# Side-chain choices for a minibinder against ribosomal protein uS9

The binder covers the exposed face of a β-sheet on eukaryotic uS9, a protein of the small ribosomal subunit. This face has a hydrophobic patch bordered by polar and positively charged side chains, with basic loops nearby. The 94-residue minibinder lays its second and third helices across it.

Target sequence: IIMPAKGPLQSVQVFGRKKTATAVAHCKRGNGLIKVNGRPLEMIEPATLQYKLLEPLLLLGKERFAGVDIRVRVKGGGHVAQIYAIRQAISKALVAYYQKYVDEASKKEIKDILIQYDRTLLVADPRRCESKKFGGPGARARYQKSYR

Starting binder: GPLSPAERRELRAAIRELERIVEAMEREVERILARGNSPAAQDRMLTVLVAALRRMERIEDRMLRRGLADEEFYARLEANEQRAAQAYFAADDQ

Predicted starting complex, target first:
């Protein structure tokens, strides 16, 4: 067989969280396949929240996902929490893949698009990064409604 | 301000605790995989990974309450979370 000179298979691993739900994602060089617990993304219930799962794809375009395969395993929480954990895992996976294997400019573009739309696509608990603030950073992060 | 010597020891101890959690998780995943990579084994390995991530989250919560969750702590937490997830998916690929 002909073996081109290349390094190990390009892959990254990330996770997403919402309440007690945890989604872990493996993103590798591939052909645009995204599966959750072995099922296509379109088969994840409840159907009324399917659009939330699709947000990263709709925002970034299928072209940016075309070179990767993303495999997600999710456990814990209820169905709604799992949806949010999964969407976060998919988003973080693409950003991490671009940072490691593409370039910083492309990664920044993707990250900015996602954050501008909905920060929770990338930050499970933004208050964890604000550890020195009064009022218990964990409590503030859990609300995600700090625009009051 | 700079950490006191006692605070620095507490930070180092927390980082070692993160490392021990991941090491134990890696050993348990290896033990499960050695008995066969059935769907049930895959589910058990995922349970082990999720438990490790939750234990690390509890350490993060403690360090936040102590005011010690600085940039160094988060770099080490992220590295340990990555290590744990990588070990899980390497085993899952078997």
């Amino acid at each position: 067989i002909i073996m081109p000179a290349k390094g190990p298979l390009q892959s990254v691993q990330v996770f997403g969280r919402k309440k007690t739900a945890t989604a872990v994602a493996h993103c590798k060089r591939g052909n645009g396949l995204i599966k959750v617990n072995g099922r296509p993304l379109e088969m994840i219930e409840p159907a009324t929240l399917q659009y939330k799962l699709l947000e990263p794809l709709l925002l970034l375009g299928k072209e940016r996902f075309a070179g990767v395969d993303i495999r997600v395993r999710v456990k814990g929480g209820g169905h709604v929490a799992q949806i949010y954990a999964i969407r976060q895992a998919i988003s973080k996976a693409l950003v991490a893949y671009y940072q490691k294997y593409v370039d910083e400019a492309s990664k920044k573009e993707i990250k900015d698009i996602l954050i501008q739309y909905d920060r929770t696509l990338l930050v499970a608990d933004p208050r964890r990064c604000e550890s020195k603030k009064f009022g218990g950073p964990g409590a503030r992060a859990r609300y995600q409604k700090s625009y009051r | 301000g700079p950490l006191s010597p006692a605070e620095r020891r507490e930070l180092r101890a927390a980082i070692r605790e993160l490392e021990r959690i991941v090491e134990a998780m890696e050993r348990e995943v290896e033990r499960i995989l050695a008995r066969g990579n059935s769907p049930a084994a895959q589910d058990r390995m995922l349970t082990v990974l999720v438990a490790a991530l939750r234990r690390m989250e509890r350490i993060e919560d403690r360090m936040l309450r102590r005011g010690l969750a600085d940039e160094e702590f988060y770099a080490r937490l992220e590295a340990n979370e990555q290590r744990a997830a990588q070990a899980y998916f390497a085993a899952d690929d078997q």

All structures and outcomes here are computed rather than measured, so real binding may differ. Each variant is made from and compared with the baseline, the best design up to that point, which is initially the starting binder. Substitutions always refer to the binder.

## Helix 2 and the adjoining loop

With Asp43Pro, Leu49Arg and Glu60Asp together, the design ranks far worse, and the model cannot place it reliably. In the baseline, binder Asp43 and Glu60 form salt bridges with target Lys75 and Arg128 respectively, while binder Leu49 rests on target Val24. A proline in a helix, a charge against a valine and a shortened acid could each do harm, but their effects cannot be separated.

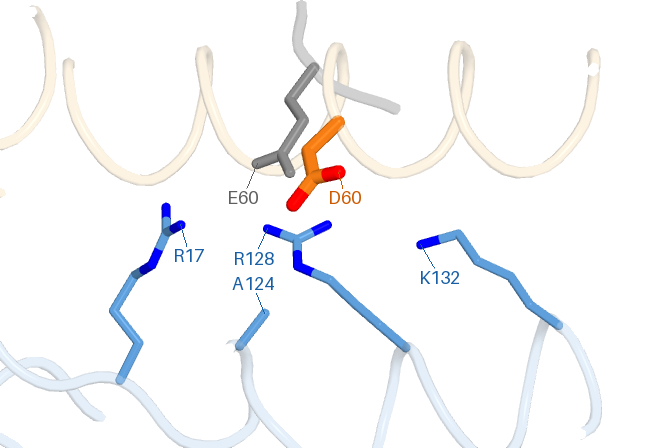
Glu60Asp near target Arg17, Ala124, Arg128 and Lys132, with the old side chain gray, the new one orange and target residues blue. Here and below, any dashes link polar atoms that lie close in one sampled model; the text follows the consensus of the predictions, so the two can differ.

Leu64Trp, Ala69Lys and Gln86Asn leave predicted binding essentially unchanged and are not kept. In a shifted pose, binder Trp64 meets target Pro126 and Arg127 where leucine meets Ser131. Binder Lys69 reaches target Phe134, and binder Asn86 hydrogen-bonds to target Gln13. Some contacts with target Arg17 and Arg128 disappear, possibly cancelling these gains.

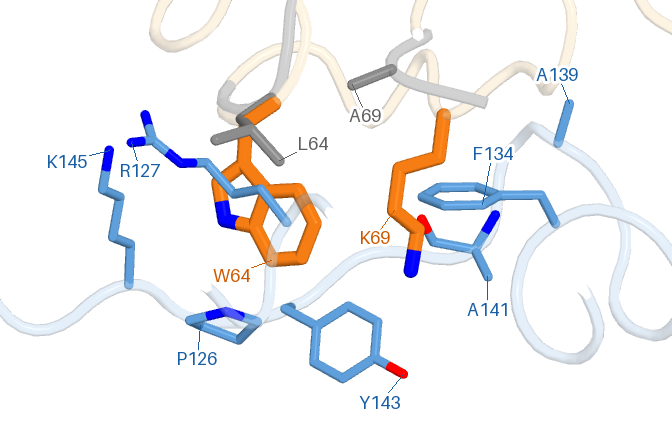
Leu64Trp and Ala69Lys near target Pro126, Arg127 and Phe134, with the old binder overlaid on the new pose.

Leu46Glu alone is computed to be strongly unfavorable. The leucine lies against target Arg73 and Lys75, whereas the glutamate variant has no dependable docking position. An acid might seem a natural partner for these residues, but their charges sit at the ends of long hydrocarbon stems, which probably need a nonpolar neighbor here.

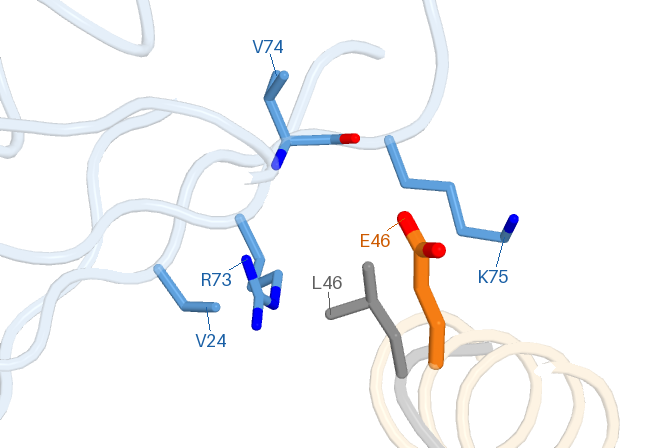
Leu46Glu overlaid on the baseline pose, beside target Val24, Arg73, Val74 and Lys75.

## Helix 3 against the sheet

Predicted affinity is lower with Glu81Trp. Both side chains touch target Phe15, but only glutamate forms a salt bridge with target Arg17. The pose also moves, costing binder Leu53 its hydrogen bond and Glu57 its packing with that arginine. A large ring seems hard to accommodate here.

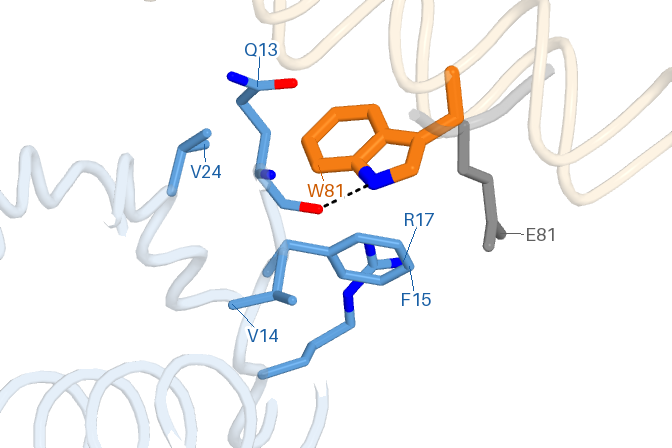
Glu81Trp with target Gln13, Val14, Phe15, Arg17 and Val24.

With Phe89Trp, the modelled interface improves, and this variant becomes the baseline. Tryptophan keeps the contacts with target Val24, Ala25 and His26, leaves Gln13, and extends to Arg71 and Arg73. Its broader ring plausibly suits a site where a valine adjoins arginines, which often stack on aromatics. The binder also shifts, loosening its hold on target Arg17 and Arg128 and gaining salt bridges to target Arg140 and Lys145.

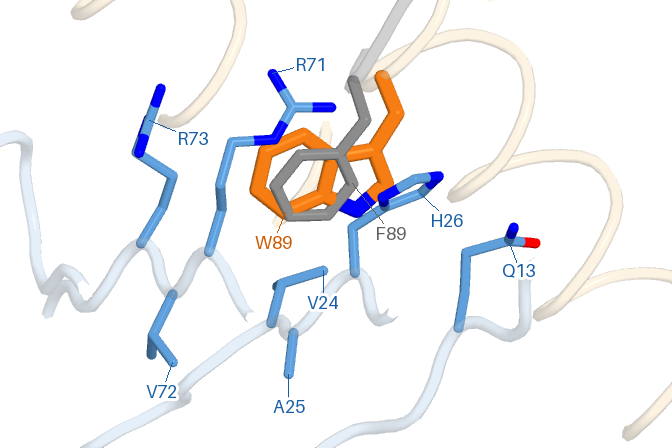
Phe89Trp among target Gln13, Val24, Ala25, His26, Arg71 and Arg73.

## The polar rim

The combination of Asp61Leu, Asp70Pro and Tyr88Glu ranks far worse and yields no trustworthy pose. In the baseline, binder Asp61 pairs with target Lys132 and Lys145, binder Asp70 touches target Tyr143, and binder Tyr88 lies on target Arg73. Removing the acids or the ring could each account for the result.

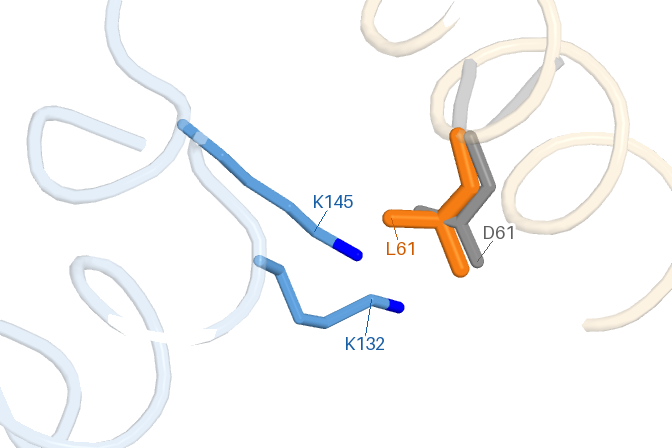
Asp61Leu overlaid on the baseline pose, near target Lys132 and Lys145.

Arg54Thr, Arg65Tyr and Tyr88Gln sharply reduce predicted binding. Binder Thr54 lacks the arginine's hydrogen bond to the backbone of target Thr20, and binder Tyr65 finds no lasting partner. Binder Gln88 trades ring packing on target Arg73 for a backbone hydrogen bond there and contact with target Val24. The salt bridge from binder Asp93 to target Arg71 also goes, and the new contacts apparently fail to compensate.

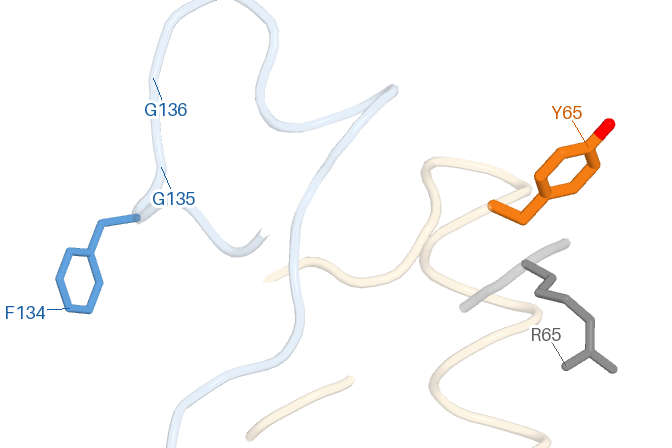
Arg65Tyr beside target Phe134, Gly135 and Gly136.

The modelled interface deteriorates with Gln82Phe. Glutamine hydrogen-bonds to the backbone of target Gln13, while phenylalanine can only lean against that residue. Salt bridges rearrange elsewhere, and binder Leu53 leaves target Phe15. The likely lesson is that an available backbone group is better served by a polar partner than by extra bulk.

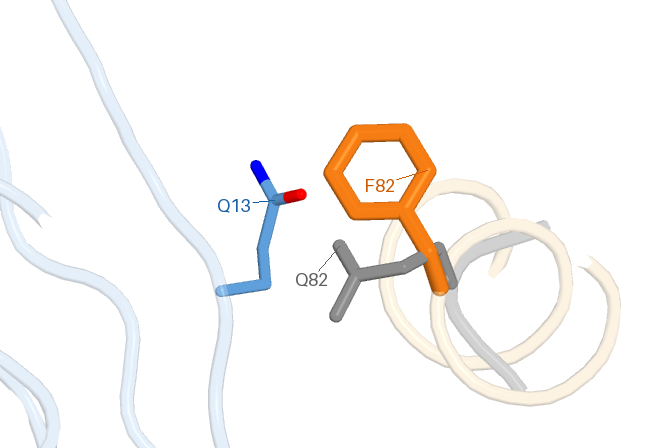
Gln82Phe next to target Gln13.

Predicted affinity stays about the same with Thr47Asp, Arg54His and Gln86Lys, so the baseline stands. Binder Asp47 turns a packing contact with target Lys75 into a salt bridge, binder His54 hydrogen-bonds to target Thr22 in place of Thr20, and binder Lys86 settles against target Gln13. These positions appear to accept alternative polar arrangements.

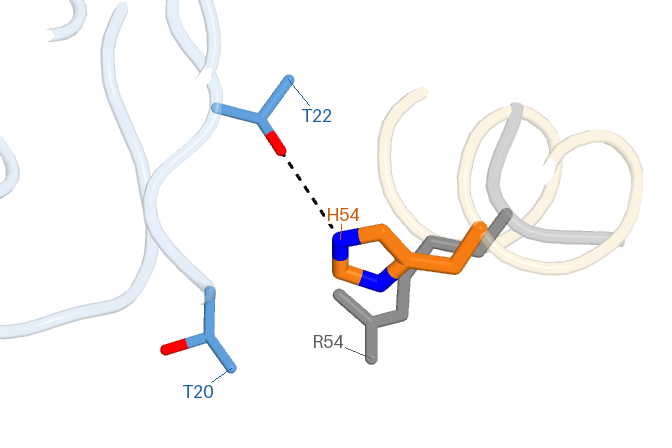
Arg54His with target Thr20 and Thr22.

## In and around the hydrophobic patch

Val48Ala makes no appreciable difference to the ranking and is not carried forward. Neither side chain has a persistent contact with the target, consistent with a position outside the interface.

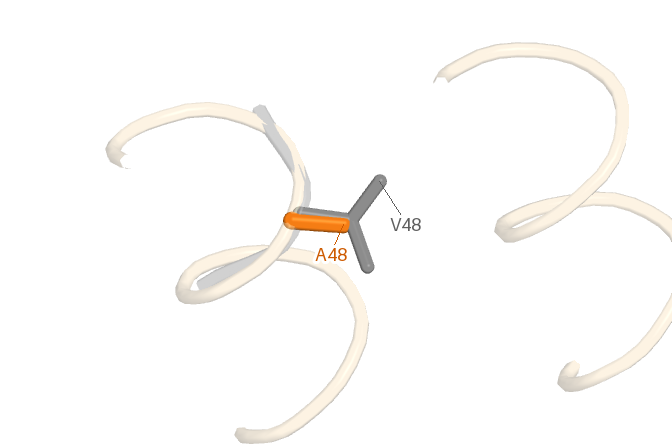
Val48Ala, with no target residue near enough to draw.

Ala69Arg, Glu78His and Ala85Leu give higher predicted affinity and join Trp89 in the baseline. Binder Ala85 touches target Gln13 and Phe15, and leucine adds target Val14 and Val24, suggesting that it fills spare room over the patch. In the shifted pose, binder Arg69 lies against target Phe134, while His78 has no stable partner and binder Glu57 regains packing on target Arg17. Leucine is an appealing explanation, but no variant isolates its contribution.

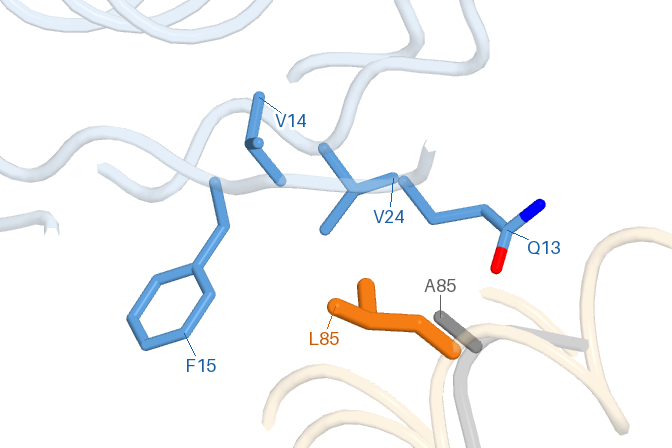
Ala85Leu over target Gln13, Val14, Phe15 and Val24.

A variant carrying Leu53Val, Asp70Ala and Leu77Tyr is computed to be highly unfavorable. Binder Val53 still touches target Phe15, position 70 loses only a glancing contact with target Arg142, and position 77 engages the target neither before nor after. The pose shifts, but the contacts do not explain so large a drop.

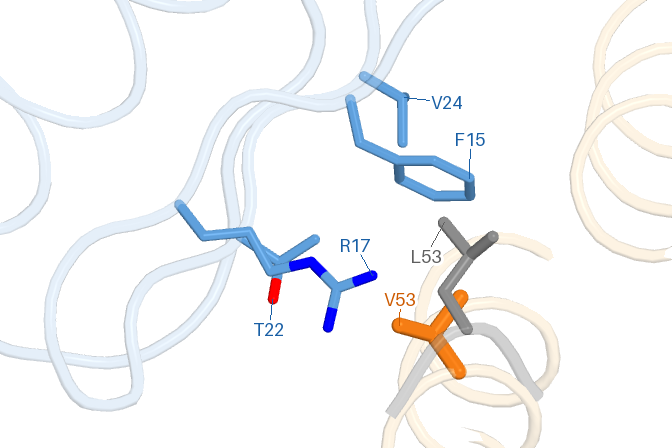
Leu53Val near target Phe15, Arg17, Thr22 and Val24.

Predicted binding is greatly reduced by Glu81Phe, Gln82Arg and Leu85Tyr. As the binder moves, positions 81 and 85 both lose target Phe15, with binder Phe81 meeting target Arg148 instead. Binder Arg82 gives up the hydrogen bond to the backbone of target Gln13. The rings may be too bulky for this region, although the lost bond could matter as much.

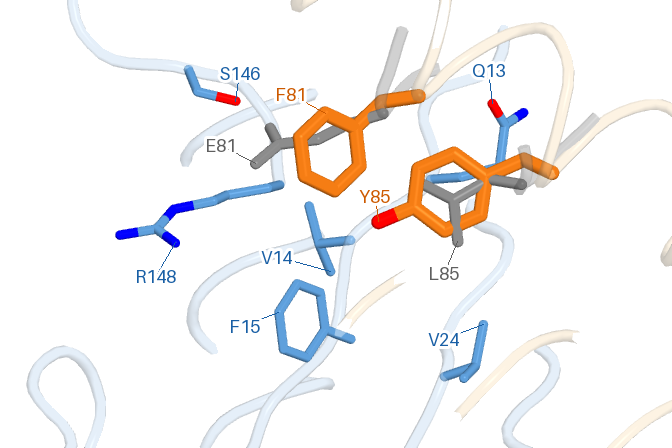
Leu85Tyr and Glu81Phe with target Gln13, Val14, Phe15, Val24 and Arg148.

On the present baseline, Val48Ala again ranks about the same and is left out. The position still has no lasting target contact, and a new contact between binder Glu71 and target Tyr143 brings no evident benefit.

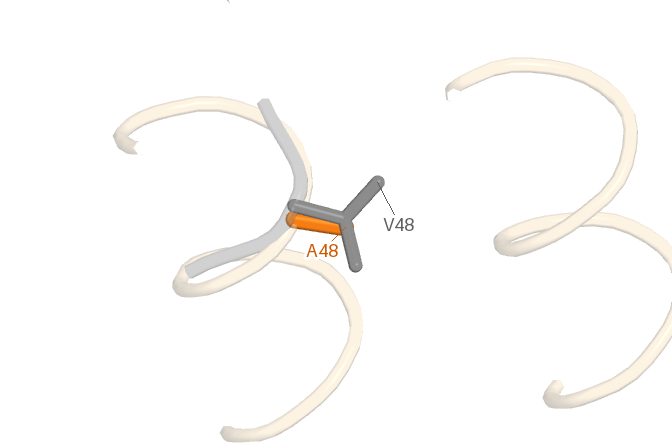
Val48Ala on the binder, with no target residue in drawing range.

## The basic strand and the target's loops

Leu46Tyr ranks worse. Tyrosine retains the contacts with target Arg73 and Lys75, adds Val24, and hydrogen-bonds to the backbones of target Thr22 and Lys75. However, binder Tyr88 and Trp89 stop packing against target Arg73, and binder Thr47 leaves target Lys75. The larger side chain seems to gain its contacts at its neighbors' expense.

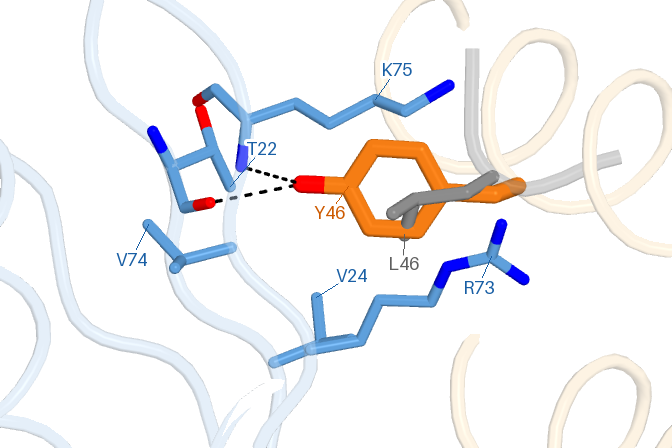
Leu46Tyr among target Thr22, Val24, Arg73, Val74 and Lys75.

Together, Arg65Lys, Tyr88Thr and Asp92Leu lower the predicted affinity. Binder position 65 has no steady partner either way. Binder Thr88 no longer reaches target Arg73, and binder Leu92 only grazes target Arg71 and Arg73, where aspartate forms salt bridges. The pose shifts, and losing both ring packing and charge pairing at these arginines is the probable cost.

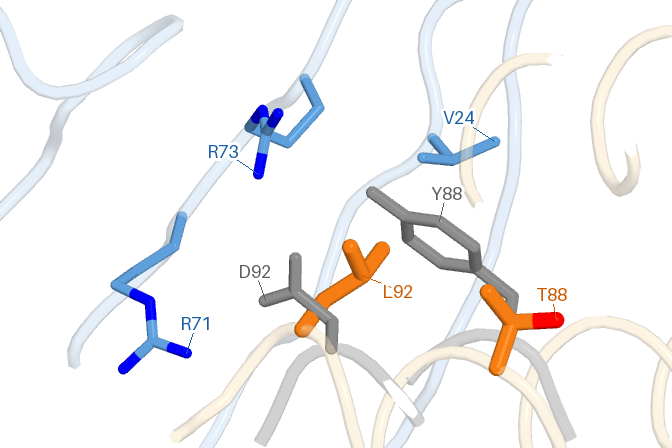
Asp92Leu and Tyr88Thr beside target Val24, Arg71 and Arg73.

With Thr47Lys, Arg69Ser and Glu81Trp, the modelled interface deteriorates markedly. Binder Lys47 still touches target Lys75 but now brings a like charge, and binder Ser69 loses target Phe134. Binder Trp81 stays on target Phe15, yet this substitution is unfavorable by itself in the starting design and may contribute here too.

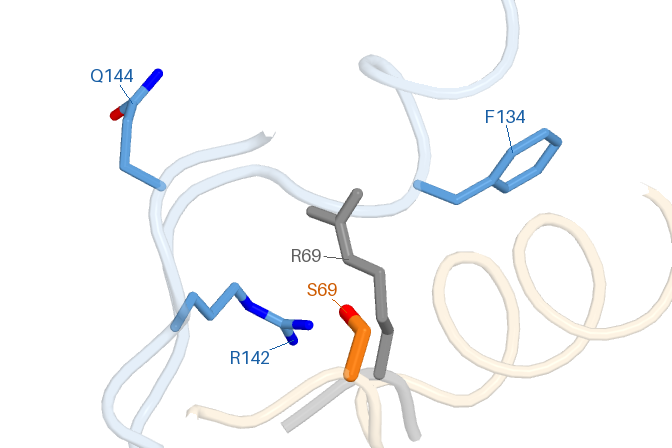
Arg69Ser near target Phe134, Arg142 and Gln144.

## The interface as a whole

The best design overall carries Ala69Arg, Glu78His, Ala85Leu and Phe89Trp. It ranks far better than the starting binder, and its interface is predicted with confidence.

Its sequence: GPLSPAERRELRAAIRELERIVEAMEREVERILARGNSPAAQDRMLTVLVAALRRMERIEDRMLRRGLRDEEFYARLHANEQRALQAYWAADDQ

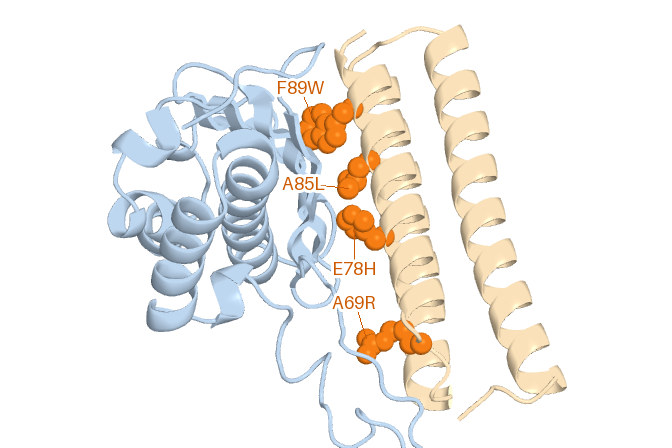
The whole complex, with the target pale blue, the binder pale orange and side chains that differ from the start as orange spheres.

The predictions favor a center of medium-sized aliphatic side chains. Binder Leu49, Val50, Leu53 and Leu85 cover the area around target Phe15, Thr22 and Val24, while binder Leu46 lies against target Arg73 and Lys75. Aromatics are favored toward the end of helix 3, where binder Tyr88 rests on target Arg73 and binder Trp89 spans from target Val24 to the arginines. Phe89Trp is the only improvement shown by a substitution on its own.

Around this center, the favored design answers the target's positive charge with acids: binder Asp43 for target Lys75, binder Glu57 for target Arg17 and Arg128, and binder Asp92 and Asp93 for the target's Arg71 and Arg73 region. Binder Gln82 supplies a hydrogen bond to the backbone of target Gln13, and binder Arg69 reaches target Phe134.

The predictions argue against glutamate or tyrosine at binder position 46, tryptophan at 81 and phenylalanine at 82. Replacing binder Tyr88 also looks risky, although that evidence comes entirely from combined substitutions. In these models, added bulk appears to help where it fills free space and to hurt where it displaces a neighbor's packing or a polar bond.